The surface this nanobody covers is a mostly helical face of TerB, a tellurite resistance protein from Cytophagales. Tryptophan, leucine and valine side chains give it a greasy patch, with glutamates and lysines nearby.

The target sequence is: MDSTTKKALLLLKSLIFHYHGLDEEEREMLEKTADSIQAKDEMEWANNFIAEDYLSAFKRSRQFLSKVFIRMNESDRVKYLMEVWEETHKKGYVTEMETTAILTLSKDWQVEKKFLERVKD

The starting nanobody is: QVQLVESGGGPVEAGGSLRLSCAASGRNFGLYAYAWFRQAPGKEREFLSVLAEAYGKESIADSVKGRFTMSRDPAKITVYLQMNGLKPEDTAVYYCAAFLATSDSDLTDLSEYDDWGQGTQVTVSS

Co-folded model of the target and the binder:
């Protein structure tokens, strides 16, 4: 897995987790993901990318993520969206901002229908 | 799948008001489009109002526009239908319904809705 793909995976999770303020549990989930794909530097990059300007973070992240994820096959794009969706539920609640963000990404990546079909399951 | 339970129906005098509640349960509350429909005796089920909050979309049927208002409370996992200026022709069973809509879905199409409540009776006397 190349560094750009690692950056995209960590940015996806970091972006969504910031709607809860990136608490200790969410930070641990990010670290576990980074360890599993050997992406400690990419995790730090992703957190700094968001922290550089919180007001523009969603817009900037959408542009970066779309460029990377659209080149993946459809099943992988859906898999990664499902992963972050399920991780948000482990915290006991999902904000409306997280829900809107994930749906927006699913449309950006051209997998909106497939993602919702998987959520049904 | 979401489980839906309507409440708040009952008898009301013409010109009066009622607020219907639809308690939702299950995962993914924020992803669903939620709608109210009604069915008067001997008539087909009729679309009234829909909210698809995740897309920022809403719609209301012309027949009730200005009198009915849909809202929701995500903390209570509940959607509402506020009904004002009730008329005898509003007498019907009122249903809450939901489905996982895409951005291109027809939110007013009854056939799209997978999950339905049992209904609550509203009876408007003259």

Residues are numbered sequentially along each chain, with no antibody numbering scheme. The structures here are computed, and so is every judgement of whether binding rises, falls or holds steady. Each candidate is built from, and compared with, the best design so far, which we call the parent.

Does swapping the binder's Leu31 to Val and Ser103 to Asp hurt or help? It hurts predicted binding badly. In the parent, Leu31 in CDR1 nestles among the target's Trp85, Thr99, Leu103, Leu116 and Val119, while Ser103 in CDR3 leans on the target's Lys107 and hydrogen-bonds to its Glu112. The candidate has no reliable bound structure, so explanations are guesses: valine may be too short for the patch, and aspartate may be repelled by Glu112.

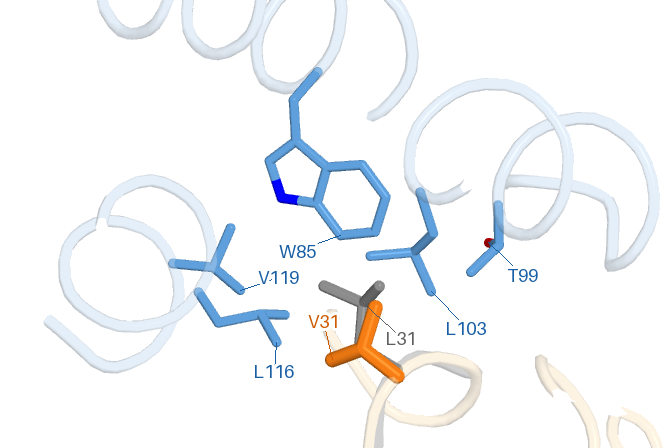
Leu31 to Val near the target's Trp85, Leu103 and Val119, with the old side chain gray, the new one orange and target residues blue. Each close-up shows one of several predicted models, with close polar atoms joined by dashes; the description keeps to bonds found in a majority of the models.

Would Asn28 to Arg, together with Asp114 to Glu, be a step backward for this binder? Yes, predicted binding worsens sharply. The parent's Asn28 in CDR1 hydrogen-bonds to the target's Trp85 and touches Val119, and its Asp114 in CDR3 forms a salt bridge with the target's Lys120. Both replacements are longer and might disturb those fits, but with no trustworthy placement for the candidate, neither can be singled out.

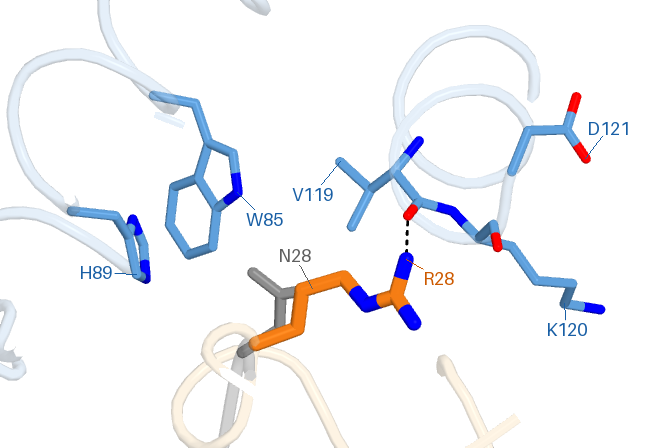
Asn28 to Arg near the target's Trp85, His89 and Val119.

Does Ala101 to Val do anything to binding at all? Yes, it greatly weakens it in the prediction. This CDR3 alanine only grazes the target's Leu116, and the valine version cannot be placed with confidence. Such a faint contact doesn't explain the loss, though a branched side chain might distort the loop.

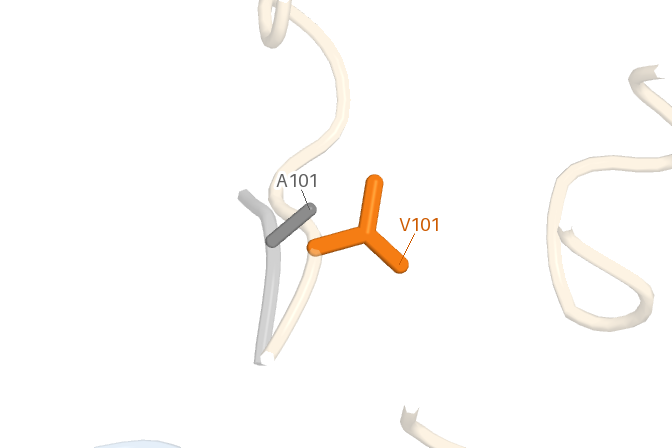
Ala101 to Val, with no target residue close enough to be drawn.

What verdict would you give Tyr55 to Ala plus Ser103 to Thr? Unfavourable: modelled binding goes down. The binder's Tyr55 in CDR2 rests against the target's Leu103 and hydrogen-bonds to Glu112, whereas alanine loses the bond and hardly reaches the leucine. The binder's Leu31 slips off that leucine too.

Threonine keeps the hydroxyl of Ser103, holds on to Glu112 and adds a hydrogen bond to the target's Lys107. Losing the tyrosine therefore looks like the costlier change, though the swaps aren't separated.

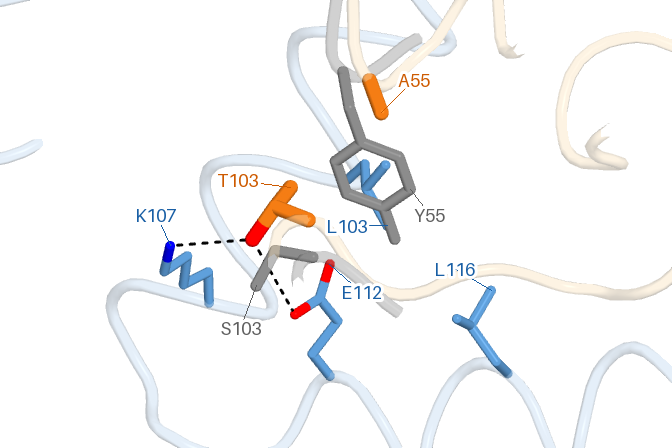
Tyr55 to Ala and Ser103 to Thr beside the target's Leu103, Lys107 and Glu112.

Is the binder helped or hurt by Leu100 to Asp with Thr102 to Ile? It is hurt, with a steep fall in predicted binding. In the parent's CDR3, Leu100 lies against the target's Lys120, and Thr102 against Glu112 and Lys113. The candidate finds no convincing fit. Aspartate may sound a good partner for lysine, but it gives up a greasy surface that can suit lysine's long hydrocarbon stem, while isoleucine brings a nonpolar group among charges.

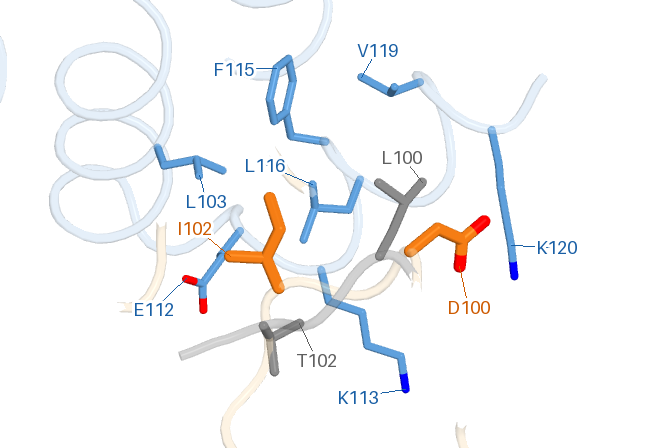
Leu100 to Asp and Thr102 to Ile, laid onto the parent's pose near the target's Glu112, Lys113 and Lys120.

Would Ser103 to Ile alone set the binder back? Yes, computed binding is far worse. The serine hydrogen-bonds to the target's Glu112 through both side chain and backbone, and the isoleucine version has no dependable bound structure. Since threonine kept those bonds, the likely trouble is the missing hydroxyl, the extra bulk, or both.

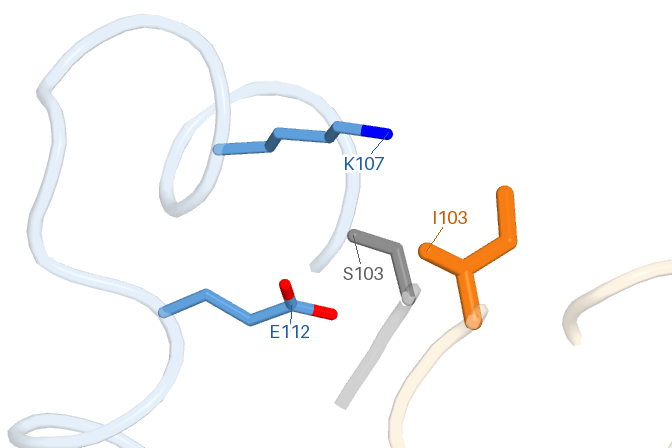
Ser103 to Ile beside the target's Lys107 and Glu112.

Do Leu100 to Pro and Ser103 to Asn make any difference? Yes, they weaken predicted binding severely. The swaps alter the CDR3 residues that meet the target's Lys120, Lys107 and Glu112, and where the candidate would sit is uncertain. Proline restricts the backbone and could reshape the loop. Asparagine can form hydrogen bonds, but perhaps not with the geometry of serine's compact hydroxyl.

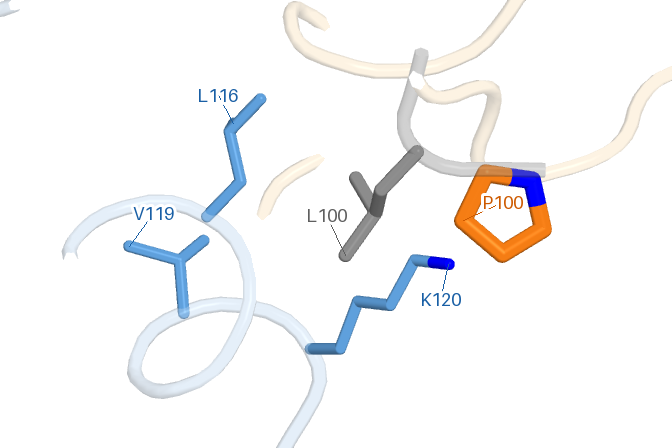
Leu100 to Pro near the target's Leu116, Val119 and Lys120.

How would you judge Leu31 to Val paired with Tyr55 to Phe? Very unfavourable: expected binding drops a long way. Valine shortens the binder's reach into the patch around the target's Trp85, and phenylalanine lacks the hydroxyl that tyrosine offers Glu112. No credible complex emerges. Both candidates containing Val31 fare badly, which casts suspicion on it, but each carries another swap.

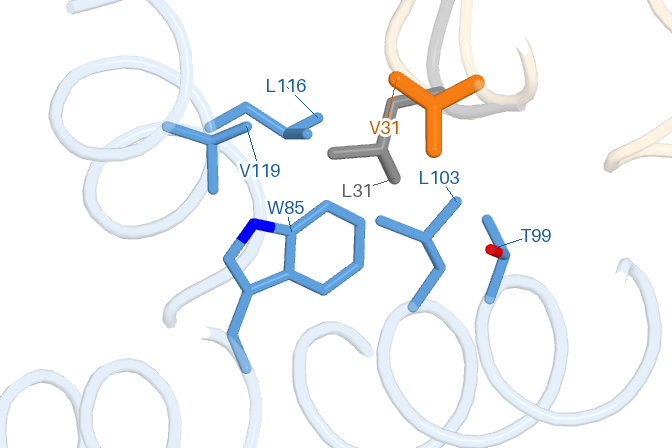
Leu31 to Val near the target's Trp85, Thr99, Leu103, Leu116 and Val119.

Does Gly30 to Asn hurt or help? It helps predicted binding. The CDR1 glycine scarcely brushes the target's Thr99, while asparagine settles against it and hydrogen-bonds to the backbone of Val94 in a target loop. The binder's Leu31 loses touch with the target's Leu116, but the new contacts apparently outweigh that. This candidate becomes the parent.

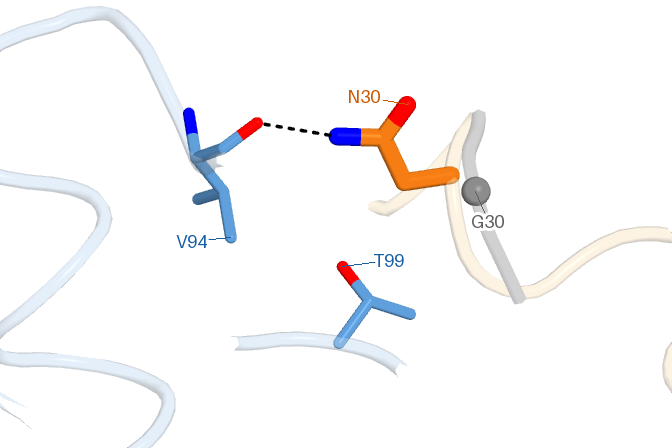
Gly30 to Asn beside the target's Val94 and Thr99.

Would Asn30 to Leu, with Leu100 to Glu, be a step backward? Yes, and a big one for modelled binding. Leucine's side chain cannot make the hydrogen bond to the target's Val94, and glutamate replaces the greasy residue lying against Lys120. Without a reliable placement the blame is unclear, although Asp, Pro and Glu at binder position 100 have now all accompanied large predicted losses.

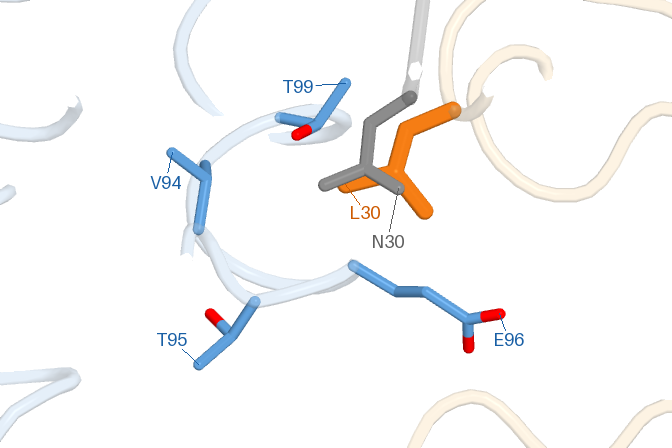
Asn30 to Leu near the target's Val94, Thr95, Glu96 and Thr99.

Does Asn30 to Arg change binding at all? Not really, it is predicted to be about neutral. Arginine keeps the hydrogen bond to the target's Val94 backbone and the contact with Thr99, and also lies against Val94. The position evidently has room for a long side chain, but the extra contact brings no clear gain, so the parent keeps Asn30.

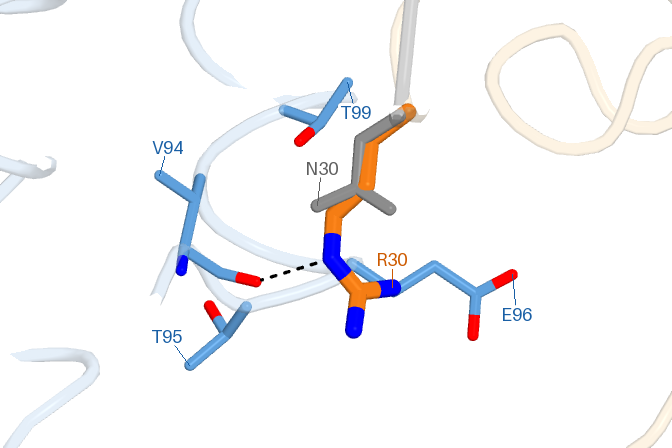
Asn30 to Arg near the target's Val94, Thr95, Glu96 and Thr99.

What verdict would you give Tyr55 to Arg plus Thr102 to Asp? Favourable: predicted binding goes up. Arginine's stem still covers the target's Leu103, and its charged tip forms a salt bridge with Glu112 where tyrosine made a hydrogen bond. Asp102 keeps threonine's contacts and adds a salt bridge with the target's Lys113, though it also brings a like charge near Glu112.

Elsewhere, the binder's Ala54 meets the target's Thr99, its Leu100 reaches Val119, and its Asp104 pairs with Lys113. Better charge matching plausibly explains the gain, but the credit belongs to the pair. Both swaps carry forward.

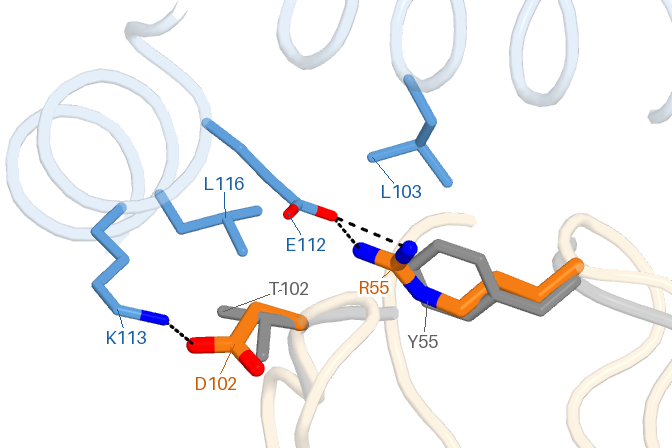
Tyr55 to Arg and Thr102 to Asp beside the target's Leu103, Glu112 and Lys113.

Do Arg27 to Ser and Ser103 to Arg help or hurt? They hurt predicted binding heavily. The parent's Arg27 in CDR1 forms a salt bridge with the target's Glu86 and touches His89, and serine can supply neither the charge nor the reach. Arginine at binder position 103 might suit the target's Glu112, but it is bulky and could repel Lys107. The candidate's position is too uncertain to check either idea.

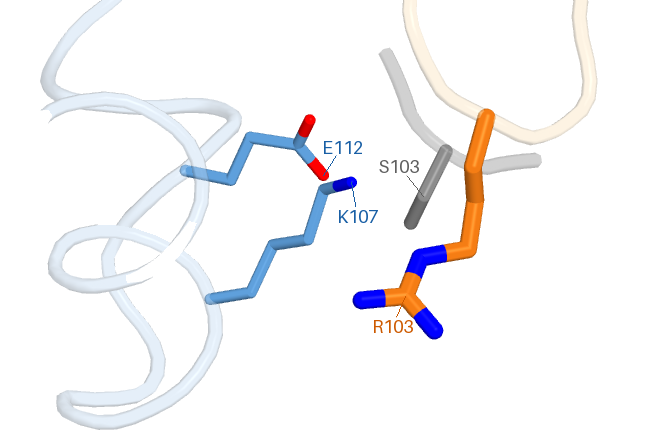
Ser103 to Arg beside the target's Lys107 and Glu112.

Would the binder lose ground with Asn28 to Trp and Leu31 to Asp? Yes, a great deal, according to the prediction. Both parent residues touch the target's Trp85 and Val119, and the candidate yields no believable bound structure. Tryptophan may crowd the site, and aspartate would put a charge into a greasy patch, where shedding its water is costly.

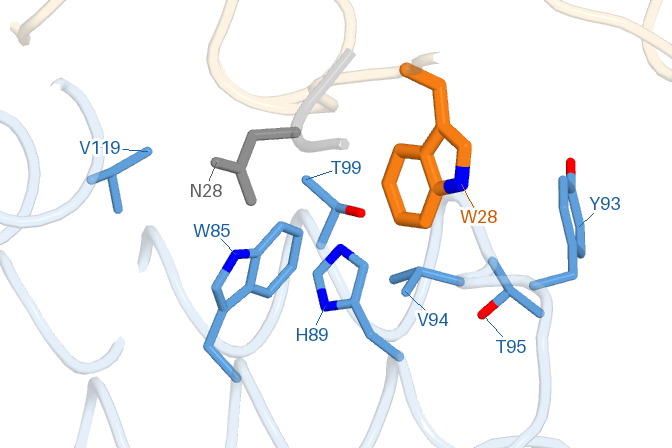
Asn28 to Trp, laid onto the parent's pose near the target's Trp85, His89 and Val119.

Do Asn30 to Tyr and Leu31 to Ile do anything to binding? Yes, they strengthen it in the model. Tyrosine gives up the hydrogen bond to the target's Val94 and spreads across Thr95, Glu96 and Thr99. Isoleucine keeps leucine's contacts and regains the target's Leu116, while the binder's Glu53 now touches Glu96, despite their like charges.

There are losses too: the binder's Asn28 loses its bond to Trp85 and its contact with Val119, and Asp104 parts from Lys113. Broader packing seems to outweigh them, though neither swap is tested alone. Both are kept.

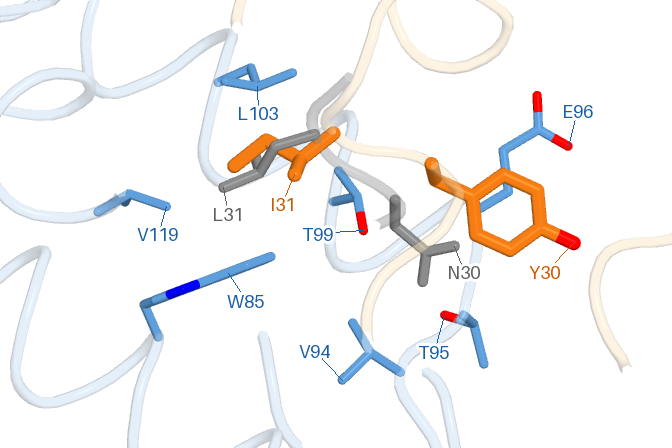
Asn30 to Tyr and Leu31 to Ile near the target's Trp85, Thr95, Glu96, Thr99 and Leu103.

That candidate is the best overall, with a confidently modelled interface and far better predicted binding than the start. It differs from the starting nanobody by Gly30 to Tyr, Leu31 to Ile, Tyr55 to Arg and Thr102 to Asp.

Its sequence is: QVQLVESGGGPVEAGGSLRLSCAASGRNFYIYAYAWFRQAPGKEREFLSVLAEARGKESIADSVKGRFTMSRDPAKITVYLQMNGLKPEDTAVYYCAAFLADSDSDLTDLSEYDDWGQGTQVTVSS

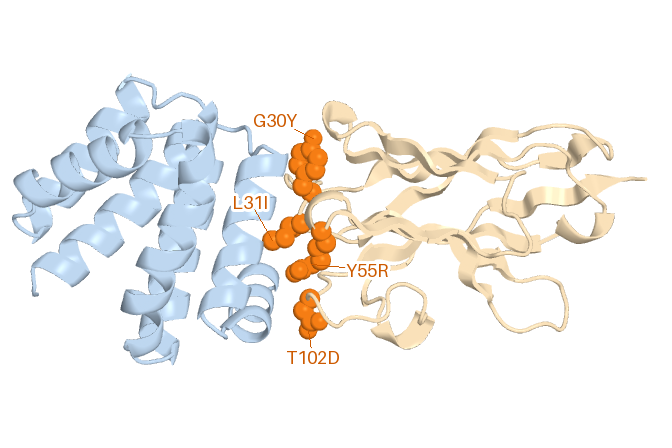
The final complex, with the target pale blue, the binder pale orange and side chains that differ from the start as orange spheres.

So what does this target want from a binder? The predictions favor leucine or isoleucine at binder position 31, filling the patch around the target's Trp85, Leu103, Leu116 and Val119, and leucine at 100 against the target's Val119 and Lys120. Binder position 30 does better with a side chain that engages the surface around the target's Thr99: asparagine, arginine or, alongside Ile31, tyrosine. The binder's Asn28 stays beside the target's Trp85 and hydrogen-bonds to His89 in the final model.

Around that patch, they favor opposite charges, with the binder's Arg27, Arg55, Asp102 and Asp114 meeting the target's Glu86, Glu112, Lys113 and Lys120 respectively. Binder position 103 appears to need a small hydroxyl side chain facing Glu112, preferably serine.

The clearest swaps to avoid are valine at binder position 101 and isoleucine at 103, each enough alone for a large predicted loss. With less certainty, since they come only in pairs, the predictions also discourage smaller or charged residues at 31, acids or proline at 100, bulk at 28, and a residue at 55 that cannot bond to the target's Glu112.